An antibody against a nitrogenase cofactor domain, one mutant at a time

The most distinctive feature of this site is a lone tryptophan on a helix, a broad aromatic surface that a binder can cover with rings of its own. It belongs to the target, a dinitrogenase iron-molybdenum cofactor biosynthesis domain-containing protein from Synergistota. The binder is an antibody Fv, made of VH and VL. All structures and binding outcomes described here are computed, and nothing has been measured in a laboratory.

Target sequence: MKKAAVALDGGVVSEHFGRTREFLFVTIEDGKETKRELLAPPGGEHVPGLFPNWVKSMGADTVVAGGMGAQAKNLFRSFGIEICTVPPMDAESAVKALLSGSLESVDKECDHGHGRTCGK

Starting design, VH then VL: VH: DVQLQESGPSLVKPSQTLSLTCSVTGDSVTFIIWSWIRKFPGNRLEYMGFVEDDDDTGYNPSLKSRISITRDTSKNQYYLDLNSVTTEDTATYYCANYFLDYWGQGTLVTVSA VL: DIVLTQSPATLSVTPGNSVSLSCRASQSVSKNLHWYQQKSHESPRLLIKYASKLDSGIPSRFSGSGSGTDFTLSINSVETEDFGMYFCQQSRGKFLTFGGGTKLEIK

This is the structural model for those sequences.
Amino acid sequence: MKKAAVALDGGVVSEHFGRTREFLFVTIEDGKETKRELLAPPGGEHVPGLFPNWVKSMGADTVVAGGMGAQAKNLFRSFGIEICTVPPMDAESAVKALLSGSLESVDKECDHGHGRTCGK
Amino acid sequence: DVQLQESGPSLVKPSQTLSLTCSVTGDSVTFIIWSWIRKFPGNRLEYMGFVEDDDDTGYNPSLKSRISITRDTSKNQYYLDLNSVTTEDTATYYCANYFLDYWGQGTLVTVSA
Amino acid sequence: DIVLTQSPATLSVTPGNSVSLSCRASQSVSKNLHWYQQKSHESPRLLIKYASKLDSGIPSRFSGSGSGTDFTLSINSVETEDFGMYFCQQSRGKFLTFGGGTKLEIK
Repeated sequence: MKKAAVALDGGVVSEHFGRTREFLFVTIEDGKETKRELLAPPGGEHVPGLFPNWVKSMGADTVVAGGMGAQAKNLFRSFGIEICTVPPMDAESAVKALLSGSLESVDKECDHGHGRTCGK
Repeated sequence: DVQLQESGPSLVKPSQTLSLTCSVTGDSVTFIIWSWIRKFPGNRLEYMGFVEDDDDTGYNPSLKSRISITRDTSKNQYYLDLNSVTTEDTATYYCANYFLDYWGQGTLVTVSA
Repeated sequence: DIVLTQSPATLSVTPGNSVSLSCRASQSVSKNLHWYQQKSHESPRLLIKYASKLDSGIPSRFSGSGSGTDFTLSINSVETEDFGMYFCQQSRGKFLTFGGGTKLEIK
């Protein structure tokens, strides 16, 4: 069982993680979606650690966003949560690619010299 | 599992600073945002504020001029200082994680002359 | 601030009967509404998160519903260990706020 958190603005993967208005949580078993849940993140004033901690508390293994700051990335890495940075795309396209194992991170920060398939 | 324990004085005089410590034990590496909450006589709960990594804080506006929340990660301890207390600050004080699913046992602080 | 209004303030019930507790928010909190139980001399205990998600280890006789501004906690077949205070809490606003509580007591 794996869970992905997809940061969304208006049905499109959010380009700014810290300003994300909704997260789609998708539970995946054997490459199939078994559950999904669309939730508004915690409110309050922007605090860099708030959203990463919340995503962790929801049990996500992977976070999908268009971009995020260094502090959020560091927190996700320390939590063991995979970061998947994607170009602008609608939520259903991102979920479909995630389920089929074809969603690729386009993060220029590649520590292995190659892009990575997300959600493995 | 995570355990939280409040400590500090049970009696504070008006106009003094109330100072409490929250000690965190167990497997706590997954939570970096910690909160203080208090419960007044009459069962009203009030969220006081939080502290996170890099000492960023958020305080309840009703307390902003009087409250300070700090941390010492080398000791796994978080601190509450509430300045210039009055009898209206008499309450049971709790530390908890930000999402309020882990709570300390609470400590009653009475403010009285 | 988002004000949460709980009703009734006190609810008397005979064990075995079912009850519903209400929480209303002054503005929409979406599904970001959580329920806590607090017994005498104990810390608050999370029961329901995100309006309807039962927390781990909580008996299935507890359930929650609602979204936006109107929320309900239901207890099916109340047991003697269920007596105490119940609070709702929202996490959508700038600051976390609690309802005033409902006292569940034996009739």

Numbering simply runs along each chain, so it does not follow the usual antibody schemes. The tryptophan is target Trp54. Around it lie the helical residues Leu50, Asn53, Ser57 and Met58, with Gln71 and Leu75 also within reach. Beside them are a strand, Glu37 to Leu39, and a loop running from Ala40 to Gly49. In the starting model, VH Phe99 sits among Leu50, Asn53, Trp54 and Ser57, while VL Tyr50 stacks against Trp54 and Met58 and hydrogen-bonds to Trp54. VH mostly covers the helices and the end of the loop, and VL covers the strand and the start of the loop. This starting design is the first reference.

The first mutant is VH I33W + VL R92Y, and it is predicted to score far below the reference, which stays in place. In the reference, VH Ile33 rests on target Leu50, while VL Arg92 lies along Ala40 and its side chain hydrogen-bonds to the backbone of Pro41. The model cannot place either new side chain with confidence. A likely reason is size, since tryptophan is much bulkier than the isoleucine it replaces, but the two swaps are not separated.

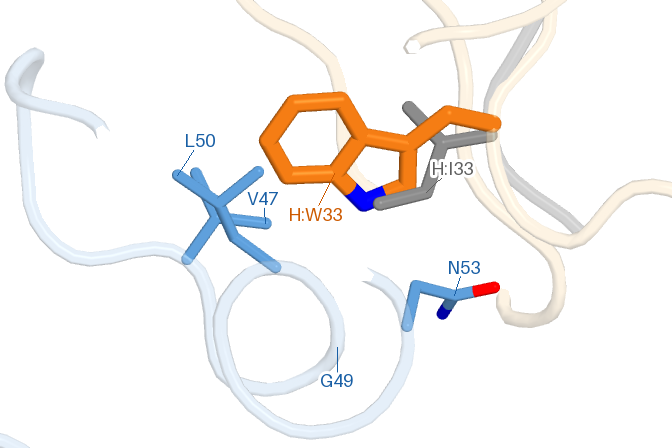
VH I33W laid onto the earlier design's pose, near target Val47, Gly49, Leu50 and Asn53; the old side chain is gray, the new one orange and the target's residues blue. Only one of the repeated predictions is pictured each time, with dashes for its possible hydrogen bonds; the text counts only contacts that most of the models share.

Next comes VH E52V + F99N, expected to be a weaker binder, so the reference is unchanged. VH Glu52 loses its side-chain hydrogen bond to the backbone of Gly49, and Val52 only grazes Val47 and Pro48. Asn99 keeps a faint touch on Ser57 where Phe99 had covered four residues, and the hydrogen bond from VH Asp54 to Gln71 also disappears. Asparagine is small and polar, which probably suits this greasy patch poorly.

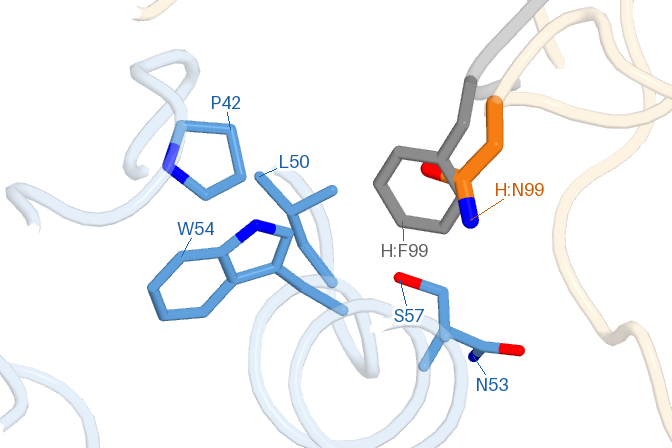
VH F99N, with target Pro42, Leu50, Asn53, Trp54 and Ser57.

VH F31L + I32G + VL K53I is predicted to be very helpful, scoring far above the reference, and all three swaps are carried forward. VH Leu31 now rests on target Phe79, where Phe31 had only brushed Asn53. Gly32 gives up the contact that Ile32 made with Leu75. On VL, Lys53 had a salt bridge with Glu37 but also sat near the like charge of Lys35; Ile53 lies against Glu37 without that repulsion. Easing the charge clash may help, though the gain belongs to the trio, and it comes despite losing the VH Asp54 bond to Gln71.

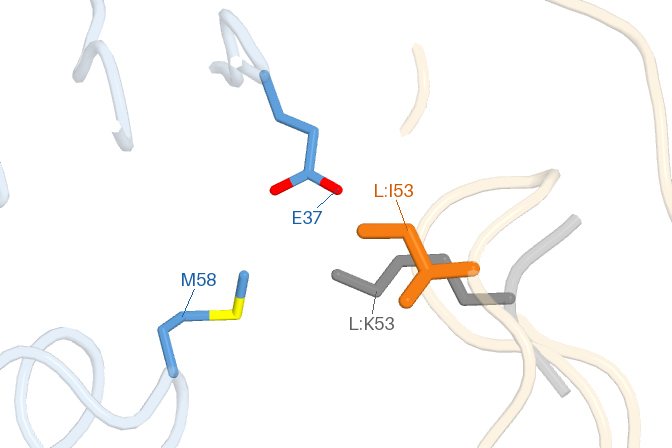
VL K53I, with target Glu37 and Met58.

VH E52D + F99P scores below the new reference in the prediction and is not kept. Asp52 has only light contact with Val47, Pro48 and Gly49, and Pro99 reaches Ser57 alone. Elsewhere VH gains contacts, among them a hydrogen bond from Asp53 to Asn53 of the target. These do not make up the difference, perhaps because proline lacks the broad aromatic face that Phe99 offers to Trp54 and its neighbours.

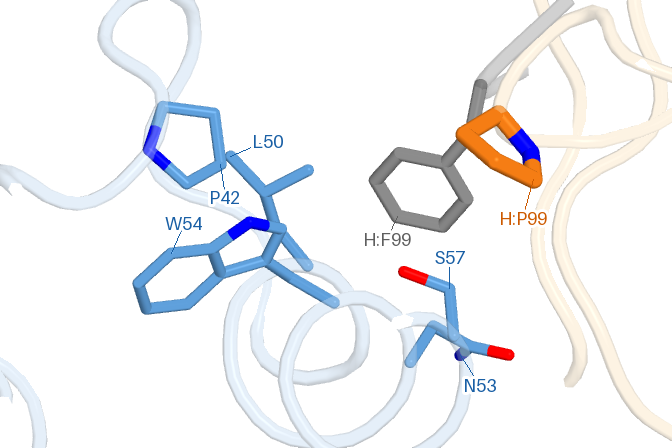
VH F99P, with target Pro42, Leu50, Asn53, Trp54 and Ser57.

With VL I53R + S91W, the predicted effect is strongly harmful, and the reference holds. Arg53 regains a salt bridge with Glu37, but it also brings a positive charge close to target Lys3 and Lys35. Trp91 keeps the backbone-to-backbone hydrogen bond with Gly43 and adds contact with Pro42. Repulsion between like charges is a plausible cost at position 53, while the share owed to the bulky Trp91 remains unknown.

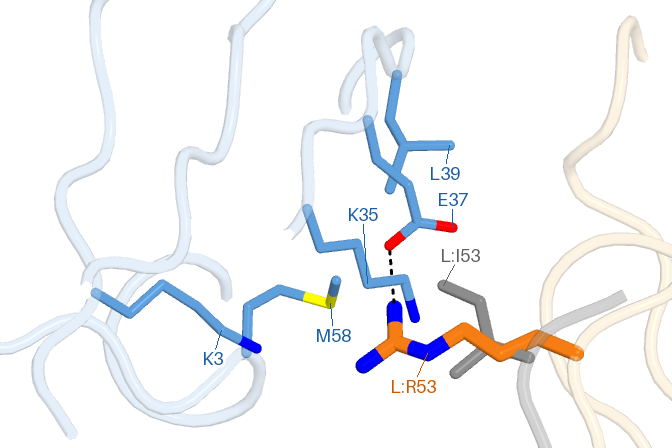
VL I53R, with target Lys3, Lys35, Glu37, Leu39 and Met58.

VH L31H + VL S91R is also expected to be a much weaker binder, and neither swap is adopted. On paper it looks richer: His31 touches Leu75, Ser78 and Phe79 and its backbone hydrogen-bonds to Asn53, while Arg91 retains the backbone bond to Gly43. The listed contacts therefore do not explain the drop. One possibility is that polar histidine is a poorer partner than leucine for this largely nonpolar patch.

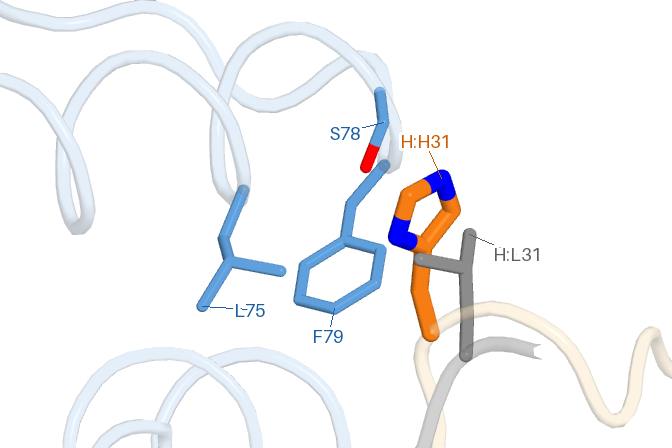
VH L31H, with target Leu75, Ser78 and Phe79.

The mutant VL K31H + K94R is predicted to be harmful, and the reference remains. Lys31 had lain along target Leu39, and His31 finds no steady partner. Arg94, in contrast, gains a backbone-to-backbone hydrogen bond with Glu45, where Lys94 had only skimmed Gly44 and Glu45. The lost reach of the long lysine chain at position 31 may matter more than the new bond.

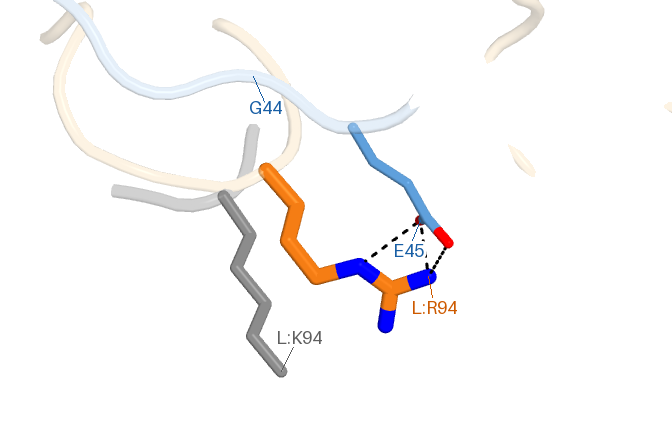
VL K94R, with target Gly44 and Glu45.

VH D53V + D101E scores above the reference in the prediction, and both swaps become part of it. Val53 makes light contact with Pro48, Gly49 and Leu75, where Asp53 had lightly touched Gln71 and Leu75. Glu101 now just meets Ser57. VH Leu31 also gains a backbone hydrogen bond to Asn53, and Glu52 settles on Val47. Replacing a charged side chain with a nonpolar one beside proline and leucine is a reasonable explanation, though D101E could contribute.

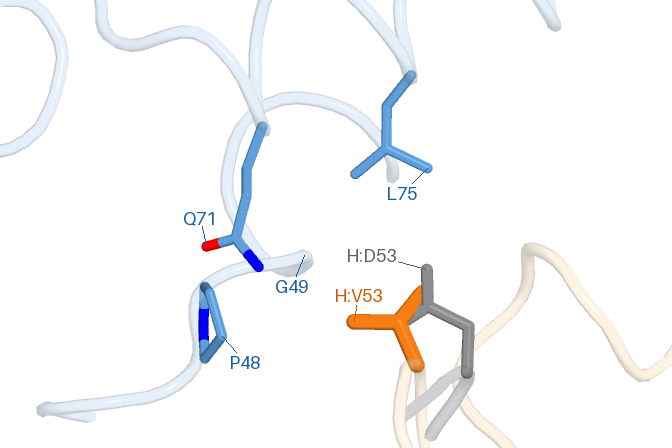
VH D53V, with target Pro48, Gly49, Gln71 and Leu75.

VH E52D + VL G93E is expected to be a stronger binder, and it becomes the reference. Asp52 gives up the side-chain hydrogen bond to the backbone of Gly49 and the contact with Val47, keeping only Pro48. In exchange, VH Val53 presses on Pro48 and Gly49, and Asp54 joins it on Pro48. VL Glu93 touches Gly43 and Gly44 as lightly as Gly93 did. The shorter Asp52 may let its neighbours sit closer, but several smaller contacts are lost elsewhere, so this is tentative.

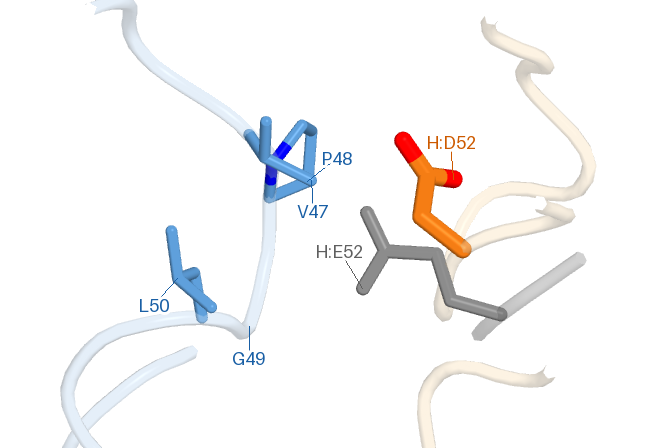
VH E52D, with target Val47, Pro48, Gly49 and Leu50.

VH T30A + D54E is predicted to be harmless, level with the reference, which is kept. Neither Thr30 nor Ala30 has a steady target contact. Glu54 repeats what Asp54 does, resting on Pro48 and hydrogen-bonding to Gln71, as might be expected when the charge and the acid group are both preserved.

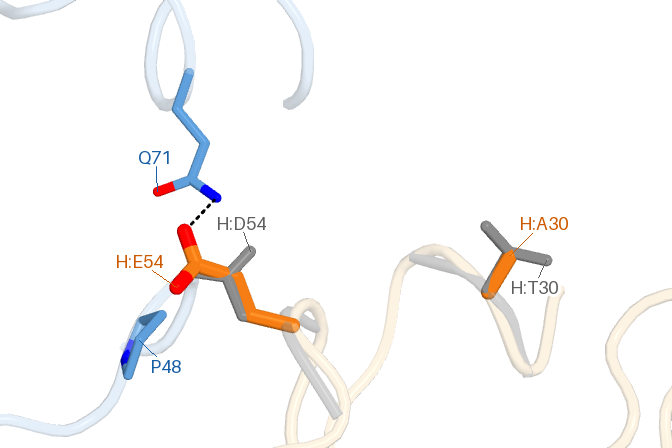
VH T30A and D54E, with target Pro48 and Gln71.

VL K31V + S91L is predicted to fall below the reference, which stays. Val31 loses Leu39 and merely brushes Pro42. Leu91 swaps the backbone hydrogen bond with Gly43 for contact with Val47 and Leu50, and the whole binder settles in a different pose. That shift makes individual contacts hard to weigh, although valine is clearly too short to replace lysine's reach.

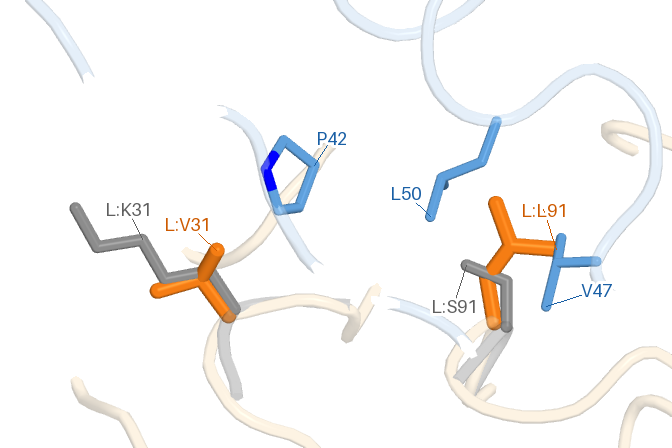
VL K31V and S91L, the old binder laid onto the new pose, with target Pro42, Val47 and Leu50.

VH Y98T + E101Y is expected to be a far weaker binder, so nothing changes in the reference. The contacts say little about why: Thr98 still meets Leu50, as Tyr98 does, and Tyr101 still only grazes Ser57. Losing the large ring at position 98 is a plausible cause, but not one the contacts can confirm.

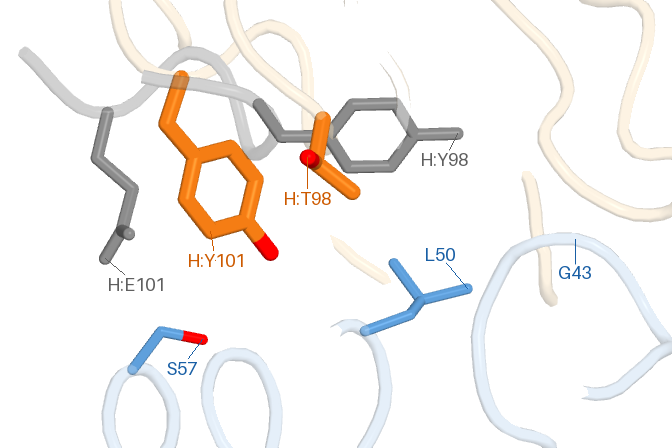
VH Y98T and E101Y, with target Gly43, Leu50 and Ser57.

For VH F99Y + VL Y50F, the prediction is again far below the reference, which stands. Tyr99 leaves the Trp54 patch, hydrogen-bonding to the backbone of Pro48 and Gly49 and leaning on Gly49, Asn53 and Phe79. Phe50 still packs on Trp54 but cannot make Tyr50's hydrogen bond to it. The pose moves too. The added hydroxyl at 99 may be unwelcome in a nonpolar pocket, and the one removed at 50 may be missed.

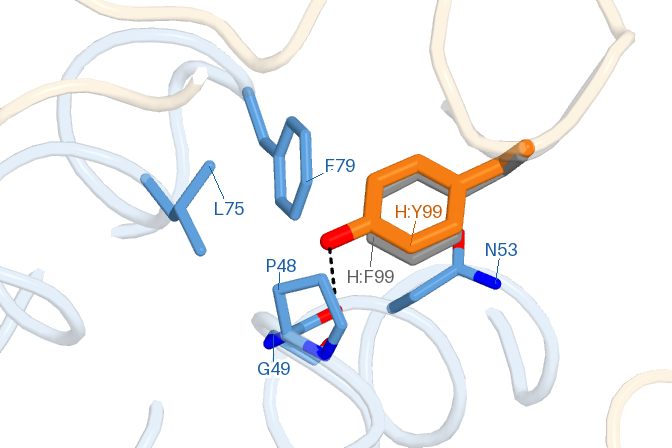
VH F99Y, the old binder laid onto the new pose, with target Pro48, Gly49, Asn53, Leu75 and Phe79.

VH T57A + VL E93S makes no real difference in the prediction, and the reference is retained. VH position 57 has no steady target contact before or after, and Ser93 skims Gly43 and Gly44 just as Glu93 does. Both positions appear to sit at the margin of the interface.

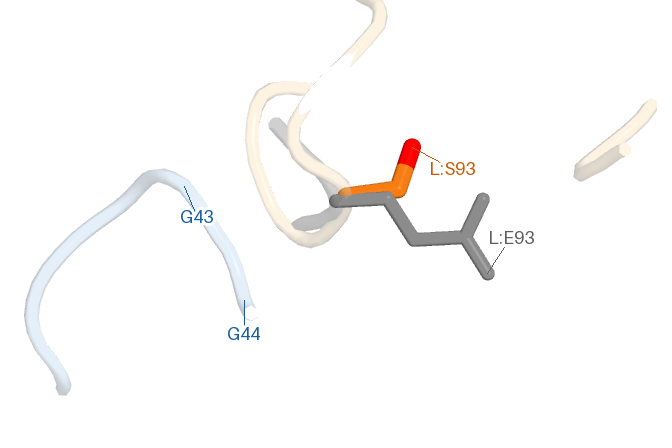
VL E93S, with target Gly43 and Gly44.

VH D54E + VL E93S also scores about level with the reference, which is left as it is. Glu54 again keeps both Pro48 and the hydrogen bond to Gln71, and Ser93 retains a light touch on Gly43. The conserved acid offers a simple reason for the tolerance at position 54.

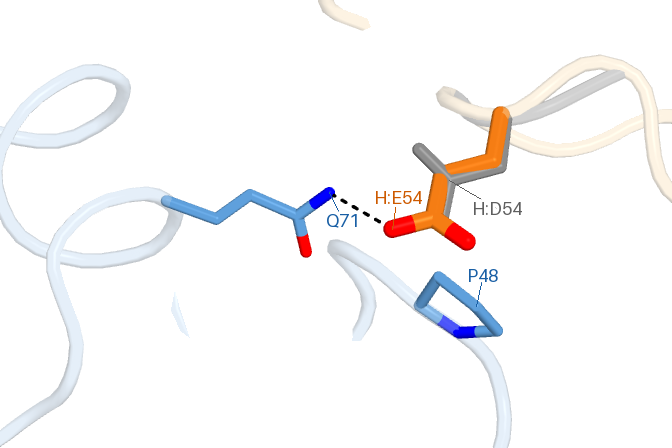
VH D54E, with target Pro48 and Gln71.

VH D54R + VL Y50W + I53K is predicted to be harmful, and the reference is not replaced. Arg54 still lies on Pro48 and Gln71 but loses the hydrogen bond to Gln71. Trp50 keeps Leu39 and Trp54, adds Pro42, and loses both Met58 and the hydrogen bond to Trp54. Lys53 recovers the salt bridge with Glu37 at the price of a like charge near Lys3. Any of these losses could contribute.

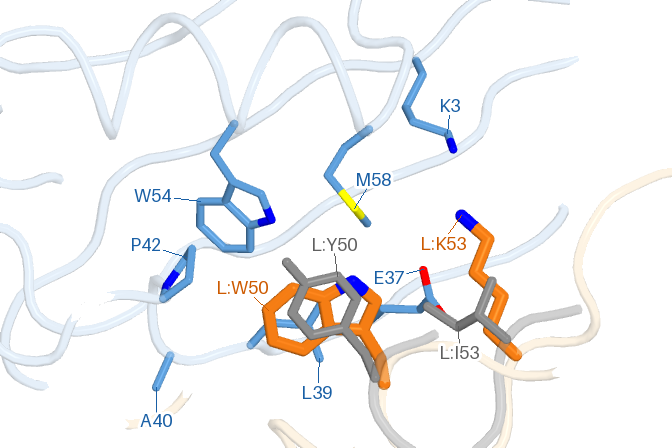
VL Y50W and I53K, with target Lys3, Glu37, Leu39, Ala40, Pro42, Trp54 and Met58.

The overall best is therefore the mutant that brought in VH E52D + VL G93E, on top of the swaps carried forward before it. It is predicted to be a far stronger binder than the starting design.

Final design, VH then VL: VH: DVQLQESGPSLVKPSQTLSLTCSVTGDSVTLGIWSWIRKFPGNRLEYMGFVDVDDDTGYNPSLKSRISITRDTSKNQYYLDLNSVTTEDTATYYCANYFLEYWGQGTLVTVSA VL: DIVLTQSPATLSVTPGNSVSLSCRASQSVSKNLHWYQQKSHESPRLLIKYASILDSGIPSRFSGSGSGTDFTLSINSVETEDFGMYFCQQSREKFLTFGGGTKLEIK

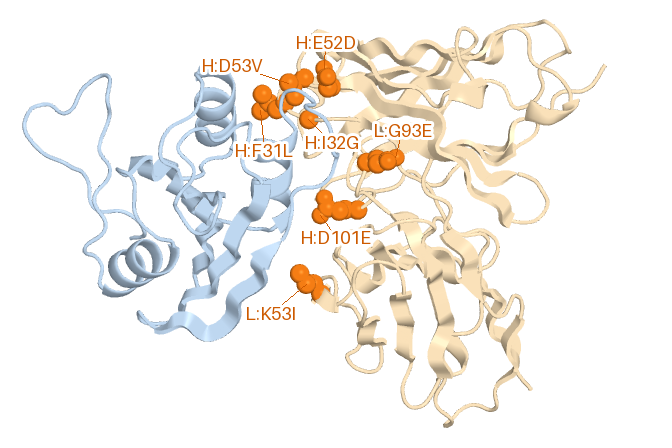
The whole final complex, target pale blue and binder pale orange, with the side chains that differ from the start as orange spheres.

What this target wants, as far as the predictions go, is an aromatic, mostly nonpolar core with carefully placed polar groups around it. They favor phenylalanine at VH 99, over Leu50, Trp54 and Ser57: asparagine, proline and tyrosine all appear in weaker mutants. They also favor keeping Tyr98 and Ile33 in VH, and Tyr50 in VL, which pairs its ring with a hydrogen bond to Trp54. At VH 31, leucine suits the patch around Leu75 and Phe79, and at VH 53 valine suits Pro48 and Gly49. An acid at VH 54 fits Gln71, with aspartate and glutamate about equal.

On VL, the predictions favor a nonpolar residue at 53, since positive charges there meet Lys3 or Lys35 even as they pair with Glu37. They favor a long lysine at 31 to lie along Leu39, and the small serine at 91, whose larger replacements all occur in weaker mutants. VH 30, VH 57 and VL 93 tolerate change and offer little to gain. Because swaps always came in groups, these are leanings rather than isolated effects, and the safest reading is to avoid polar side chains in the Trp54 patch and extra positive charge near the lysines.